A nanobody interface with a bacterial DUF4258 protein

The target, a bacterial DUF4258 domain-containing protein or possibly one domain of it, has the sequence MKFSKHAKDKLNLYGTTEEVLQEALRKPLYICRDYEKFSTVYIVELEGKIFSVVVKDNTIITIYRTDLNRLNSRIKSGRWNCWSCN

The starting binder, a 125-residue nanobody, has the sequence QVQLVESGGGSVQAGGSLRLSCAASGNVRSLAAMGWFRQGPGKEREGVASIITRLGKTYYTDSVKGRFTISQDNAKNTIYLQMNSLKPEDTAMYFCAGARSLGPGMLDVSSYDYWGRGTQVTVSS

Folding the sequences together gives this model.
């Protein structure tokens, strides 16, 4: 999976690496489909923190700390549908 | 294929407490969420509390907020419902449920795929 320039900047901001993130993506907590942006969002745990990893066309576009209230709003509205993995 | 087995039901006087347990077995990795539902005499089944198991986000129907607490023990694939300050209106068959996905209506019956047989809770005045 490729990383955009923005995603690489986010890795540096969070003090992690492509290799660490790619390993986390092998065992996501949830995989969500975003029906507004037509992207896939991986919910992963890194060092005790929960991150959302946005993927489109096999490219990681951005990475951000997961906000449970916003995740709940996305699910409640039907914008996201999520499945458990692992 | 997921099996859900509830326990902990019984009779108690108003103001009392009970703790329900629900053990999940089988393909538990497919569970995205779990929850408690109840059905009182002559009423439709309604959501009571639910949890996004891997994120810990909880949901409660208004009538039980502050009195009931859903919790989990992921090592045992078990959820609990601590019911305090019980009222006669809480009398119902309580069901454990599991969902394969997260979508709208975390307390809606239609969002859940797997169901236990239920455990009776009776609260006398």
């Amino acid at each position: 999976m490729k990383f955009s320039k923005h995603a690489k900047d986010k890795l540096n901001l969070y003090g992690t690496t492509e290799e660490v993130l790619q390993e986390a993506l092998r065992k996501p907590l949830y995989i969500c489909r975003d029906y507004e942006k037509f992207s896939t969002v991986y919910i992963v745990e890194l060092e005790g923190k929960i991150f959302s990893v946005v993927v489109k066309d096999n490219t990681i576009i951005t990475i951000y700390r997961t906000d449970l209230n916003r995740l709940n709003s996305r699910i409640k509205s039907g914008r996201w549908n999520c499945w458990s993995c692992n | 294929q997921v099996q859900l087995v509830e326990s902990g039901g019984g009779s108690v006087q108003a103001g009392g407490s009970l703790r329900l347990s629900c053990a999940a077995s089988g393909n538990v990795r497919s569970l995205a969420a779990m929850g408690w539902f109840r059905q009182g005499p002559g009423k439709e089944r309604e959501g009571v509390a639910s949890i996004i198991t891997r994120l810990g986000k909880t949901y409660y129907t208004d009538s039980v907020k502050g009195r009931f607490t859903i919790s989990q023990d992921n090592a045992k694939n078990t959820i609990y419902l601590q019911m305090n300050s019980l009222k006669p209106e809480d009398t119902a068959m309580y069901f454990c449920a599991g969902a394969r996905s997260l979508g709208p209506g975390m307390l809606d019956v239609s969002s859940y795929d797997y169901w236990g047989r239920g455990t009776q809770v009776t609260v006398s005045s």

Residues are numbered sequentially along each chain, not by an antibody scheme. Every structure and outcome here reflects a prediction model's reading of the interface, and none is a laboratory measurement.

The site on the target comprises a helix running through L68 to K76, strands bearing L29, Y30 and W80 to S84, and loop residues including G78, C85 and N86. Initially, the binder's CDR1 meets target Y30, S84 and N86, while CDR2 spans target L29, Y30, C85 and the helix. CDR3 lies against target Y30 and the stretch from I75 to W83.

The first design combines L55N in CDR2 with R100K and L102M in CDR3. Put simply, these replacements are predicted to make the binder hold the target far less tightly. Binder L55 originally rests on target Y30, L68 and L71, and R100 only grazes W83 and S84. Binder L102 lies against target Y30, I75 and C82, with a hydrogen bond between its backbone and that of C82. The variant cannot be placed reliably. Disturbing two hydrophobic contact residues is a plausible cause, but the three effects cannot be separated.

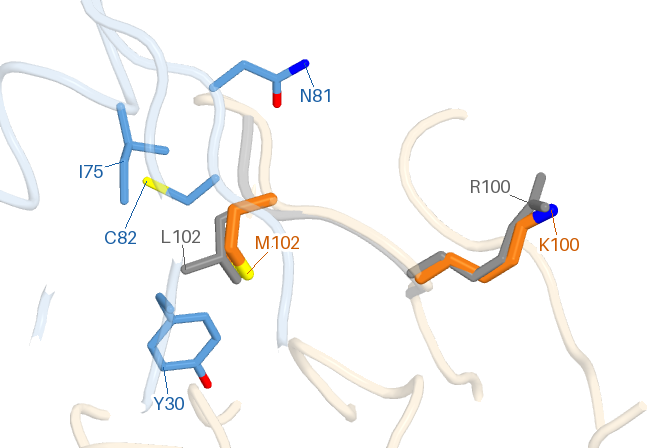
L102M and R100K are laid onto the earlier pose near target Y30, I75 and C82, with old side chains gray, new ones orange and target residues blue. Only one of the repeated predictions is pictured each time, with dashes for its possible hydrogen bonds; the text follows the consensus of the predictions, so the two can differ.

If we introduce R54M into the starting design, we expect much looser binding. In CDR2, the arginine lies against target L29 and Y30, hydrogen-bonds to the backbone of L29 and C85, and uses its own backbone to bond to Y30. Methionine is also long and flexible but has no side-chain hydrogen-bond donors, which may explain why no dependable binding arrangement emerges.

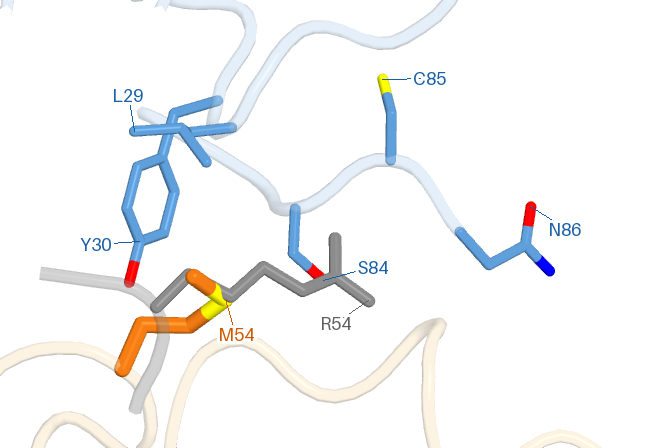
R54M is shown with target L29, Y30 and C85.

With P104G engineered into CDR3, the target is predicted to find the binder a tighter partner. Proline sits against target K76 and G78, whereas glycine only brushes I75 and K76. Binder S101 gains a hydrogen bond to target N81, and binder K57 moves from target N72 to L68. Binder R54 loses its bond to the target L29 backbone, and binder L55 leaves target L71. Removing the rigid ring probably lets the loop settle more comfortably. This becomes the best design so far.

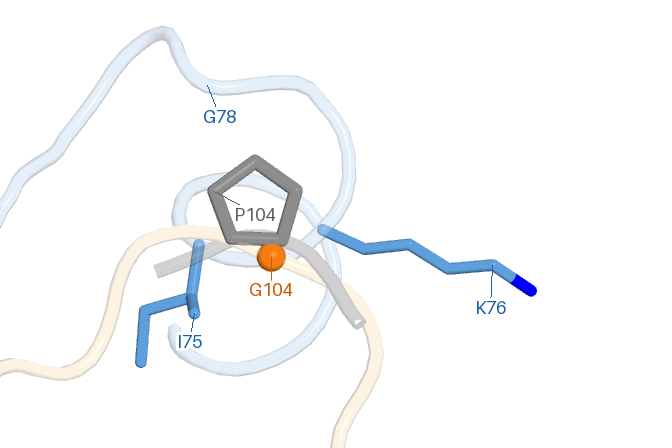
P104G is shown with target I75, K76 and G78.

The next design adds L55E, G104F and G105S, and its predicted affinity worsens sharply. Binder L55 had covered target Y30 and L68, while the two glycines lightly touched the end of the target helix around K76. No reliable pose remains. A charge on a hydrophobic patch and added bulk in CDR3 could each contribute.

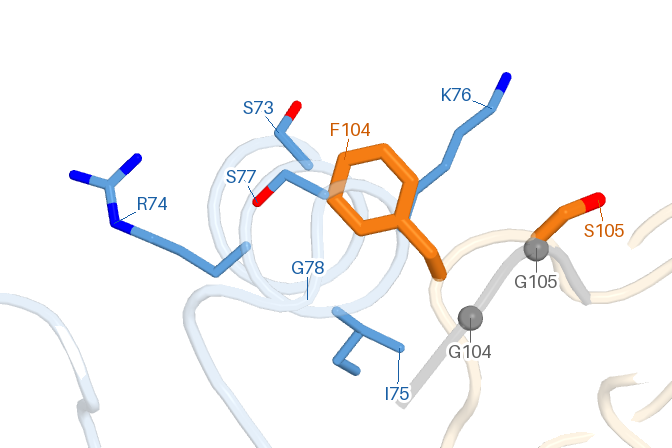
G104F and G105S are laid onto the earlier pose beside target I75, K76 and G78.

Once R54Y is considered, binding is expected to fall far below that of the best design so far. The arginine here contacts target L29, Y30 and S84, and with tyrosine the binder finds no convincing position. Since methionine also fares badly, the site seems to favor arginine's combination of reach, flexibility and a polar, charged tip.

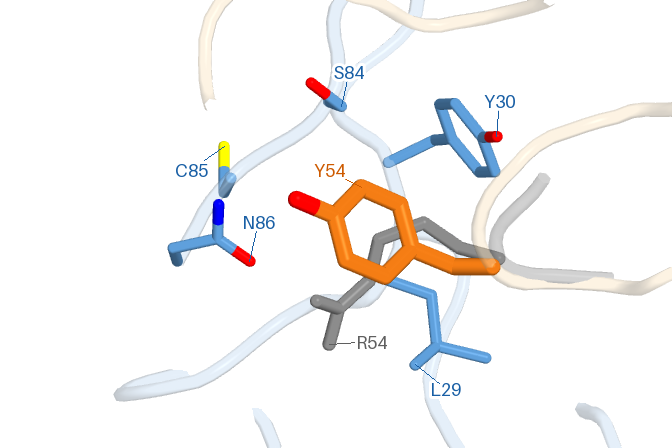
R54Y is laid onto the earlier pose among target L29, Y30, S84 and N86.

S101L, in CDR3, is predicted to make the binder stick much less tightly. Serine hydrogen-bonds to target N81 and rests against W83. Leucine might seem a good neighbor for tryptophan, but its side chain cannot bond to the asparagine, and the modelled complex loses any well-defined arrangement.

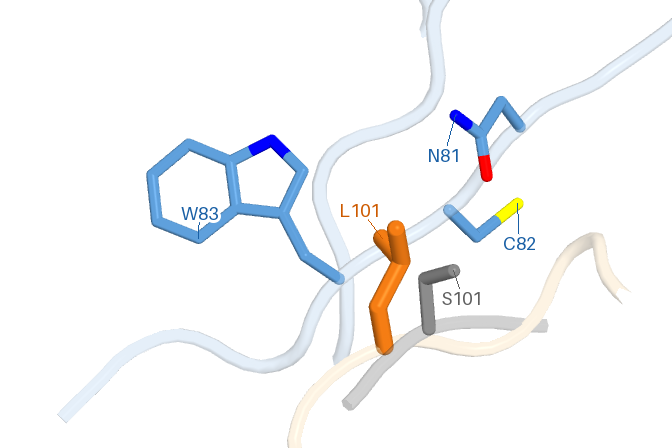
S101L is shown with target N81, C82 and W83.

If we introduce R29K in CDR1, the model shows roughly steady binding. Lysine lies against target N86 as arginine does, and binder R54 picks up a hydrogen bond to the target C85 backbone. Either long, basic side chain appears adequate here, and the best design so far keeps arginine.

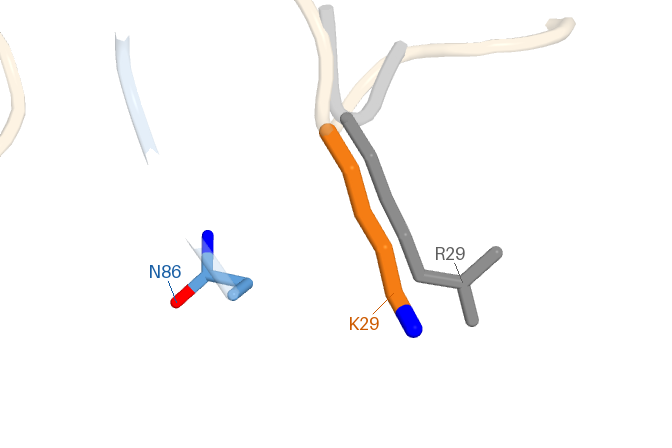
R29K is shown with target N86.

With L31G, also in CDR1, the binder is predicted to be a far looser partner. The leucine's backbone hydrogen-bonds to target S84, and the glycine variant has no trustworthy pose. Glycine could in principle make the same bond, so the side chain may instead serve to hold the loop in shape.

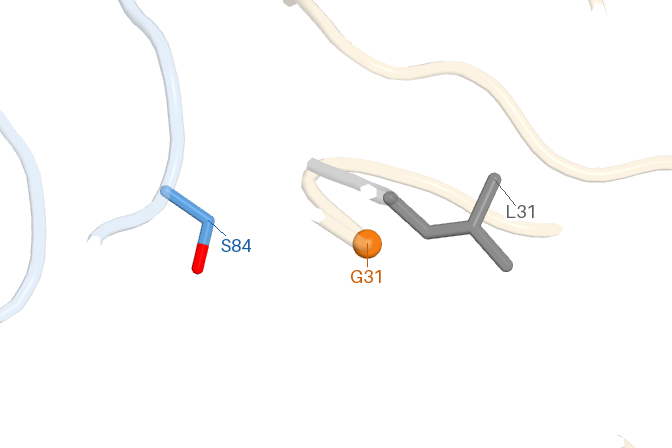
L31G is shown with target S84.

For L31I, predicted affinity is about maintained. The backbone bond to target S84 gives way to a glancing contact, so that bond seems dispensable. Isoleucine preserves hydrophobic bulk, consistent with a role in supporting the loop. The replacement is not carried forward.

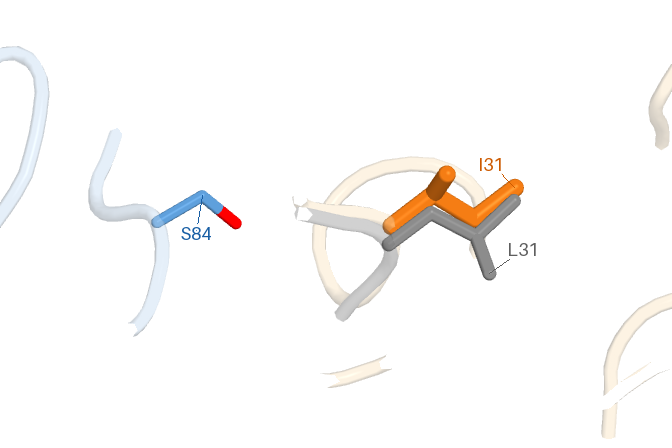
L31I is shown with target S84.

With G103N in CDR3, binding is expected to decrease. Glycine lightly touches target I75, G78, W80 and N81. Asparagine settles against N81, and binder K57 gains a hydrogen bond to target N69. These added contacts do not explain the decline.

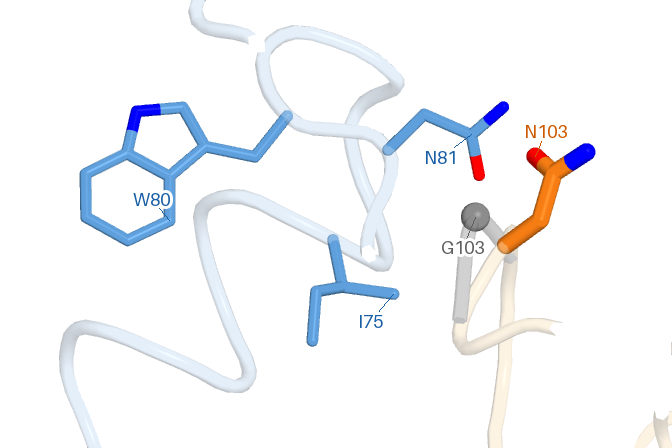
G103N is shown with target I75, W80 and N81.

L31Y is predicted to leave the binder holding on about as before. Tyrosine only skims target S84, whose hydrogen bond is now made by the backbone of binder S30. Binder T53 and R54 gain bonds to target Y30 and C85, respectively, while binder R29 leaves target N86. Position 31 seems to need a substantial side chain without requiring a particular shape. Leucine is retained.

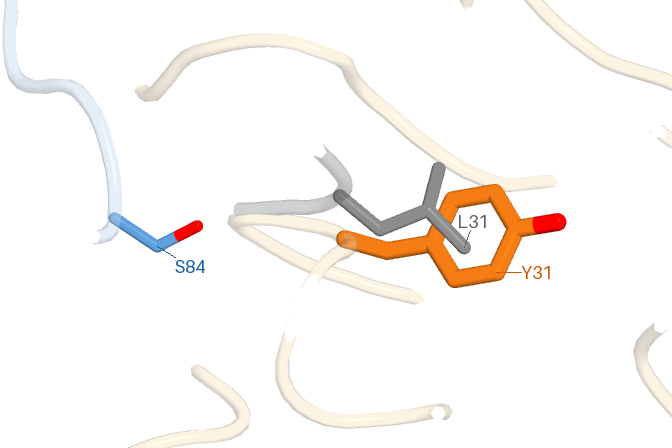
L31Y is shown with target S84.

If we introduce G104E, the prediction is much looser binding. Glutamate presses against target G78, where glycine had only grazed I75 and K76. The surrounding contacts largely revert to those seen with proline: binder S101 loses its bond to target N81, and binder K57 returns from target L68 to N72. A side chain here may keep the loop from seating as it does with glycine.

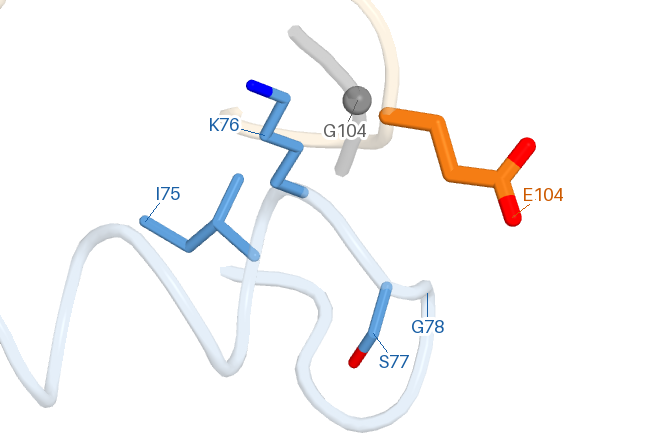
G104E is shown with target I75, K76, S77 and G78.

With G104L, the target is predicted to find the binder a much weaker partner. Leucine contacts target K76, S77 and G78, but the binder's S101 bond to target N81 and K57 contact with target L68 again disappear. Proline, glutamate and leucine all trail glycine, suggesting that room or backbone freedom matters more here than additional contact.

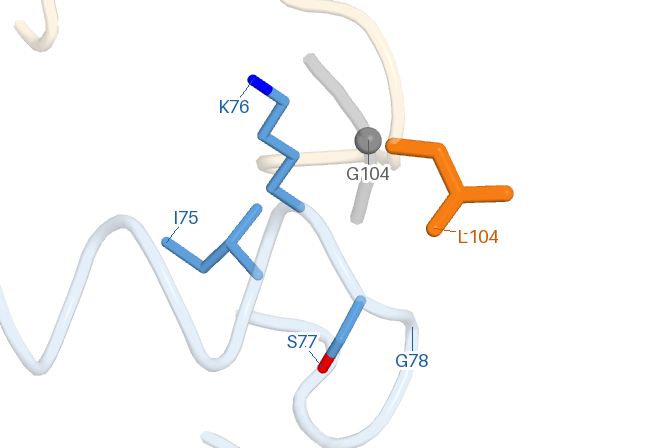
G104L is shown with target I75, K76, S77 and G78.

For S101R, predicted affinity improves. Arginine keeps serine's hydrogen bond to target N81 and its contact with W83, and also lies along N81. Elsewhere, binder R54 gains a bond to the target C85 backbone. Unlike leucine, arginine offers hydrogen-bond donors as well as a hydrocarbon stem, which probably suits the neighboring amide and aromatic ring. The best design so far now carries P104G and S101R.

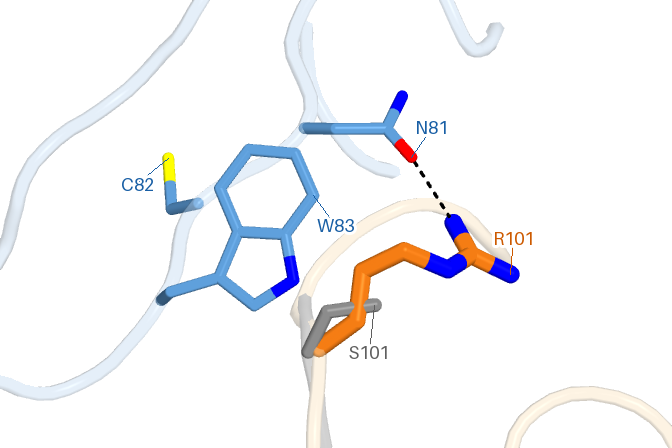
S101R is shown with target N81, C82 and W83.

Once A99R, G103H and L107G are added together in CDR3, binding is expected to increase. Histidine replaces glycine's faint contacts with a hydrogen bond to the target G78 backbone and close contact with G78 and N81. Binder R99 just reaches target I75, whereas alanine had no persistent contact, and position 107 has none before or after. Histidine makes the most visible new interactions, but no design isolates its contribution. All three replacements are carried forward.

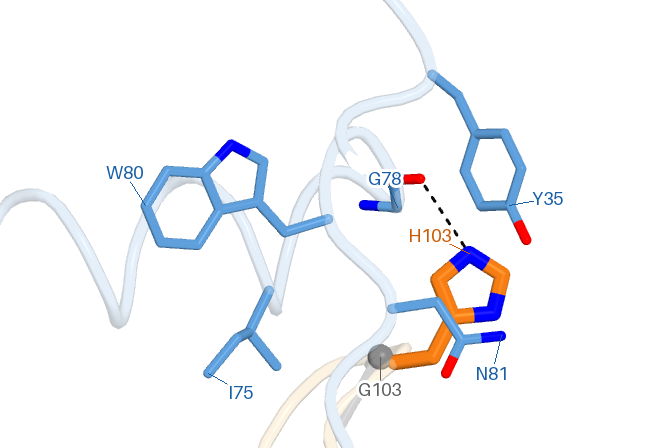
G103H is shown with target I75, G78, W80 and N81.

Together, R54Q, L55I and G105K are predicted to make the binder stick far less tightly. Binder R54 had contacted target L29 and Y30 and hydrogen-bonded to Y30, C85 and N86. Binder L55 had covered target Y30 and L68, and G105 had brushed I75 and K76. The variant has no dependable pose. Losing the arginine fits the earlier results at position 54, although isoleucine's different branching or a lysine near target K76 could also matter.

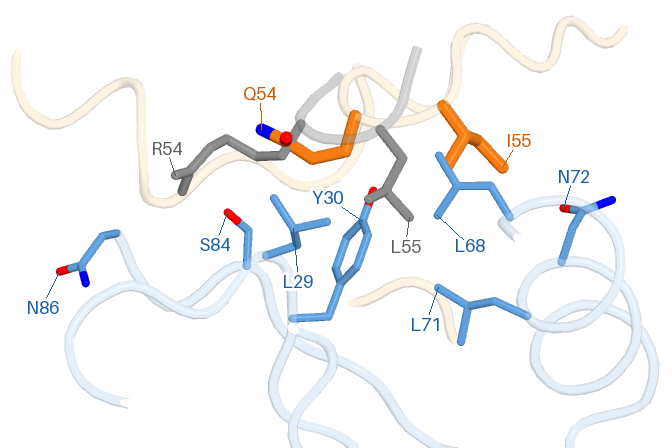
R54Q and L55I are shown with target L29, Y30, L68 and N86.

If we introduce A32F in CDR1, we expect much looser binding. Alanine sits against target Y30 and hydrogen-bonds to it through the backbone. With phenylalanine, the binder shifts and position 32 merely grazes target S84. Binder I52 loses its contact with target Y30, and binder R54 loses both its bond to Y30 and its contact with L29. New contacts from binder S30 to target S84, and from binder R100 to target W83 and S84, do not compensate. The ring is probably too large for the space beside the tyrosine.

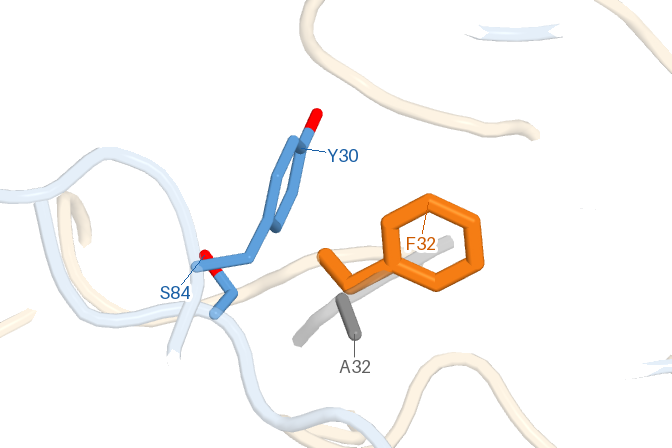
A32F is shown with target Y30 and S84.

The best design overall carries A99R, S101R, G103H, P104G and L107G, all in CDR3. It is predicted to bind far better than the starting nanobody, with a confidently modelled interface. Its sequence is QVQLVESGGGSVQAGGSLRLSCAASGNVRSLAAMGWFRQGPGKEREGVASIITRLGKTYYTDSVKGRFTISQDNAKNTIYLQMNSLKPEDTAMYFCAGRRRLHGGMGDVSSYDYWGRGTQVTVSS

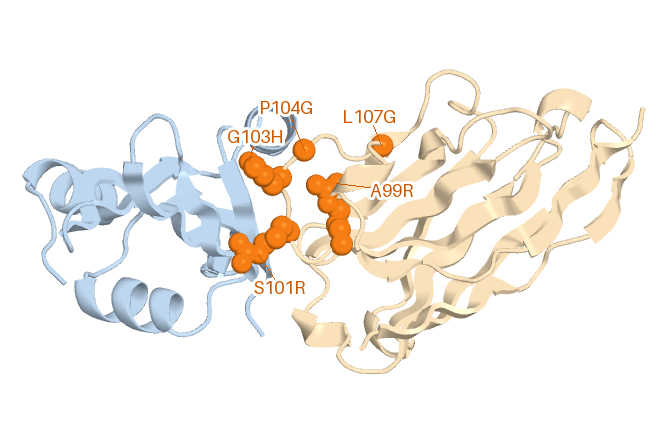
The final complex is shown with the target pale blue, the binder pale orange and the side chains that differ from the start as orange spheres.

The predictions favor a binder that closely surrounds target Y30, using a small alanine at 32, hydrophobic residues at 52, 55 and 102, and arginine at 54, which also bonds to target C85 and N86. The leucines at 55 and 102 extend this contact to target L68, I75 and C82, though neither is tested alone. Binder K57 and Y59 supply hydrogen bonds to N69 and N72 on the target helix.

In CDR3, the models favor arginine at 101 against target W83 and glycine at 104, whose backbone bonds to that of target I75 in the final complex. Histidine at 103, bonding to target G78, is supported only in combination with R99 and G107. CDR1 is more tolerant, accepting arginine or lysine at 29 and leucine, isoleucine or tyrosine at 31. The predictions argue against replacing R54, enlarging positions 32 or 104, or using glycine at 31, leucine at 101 or asparagine at 103.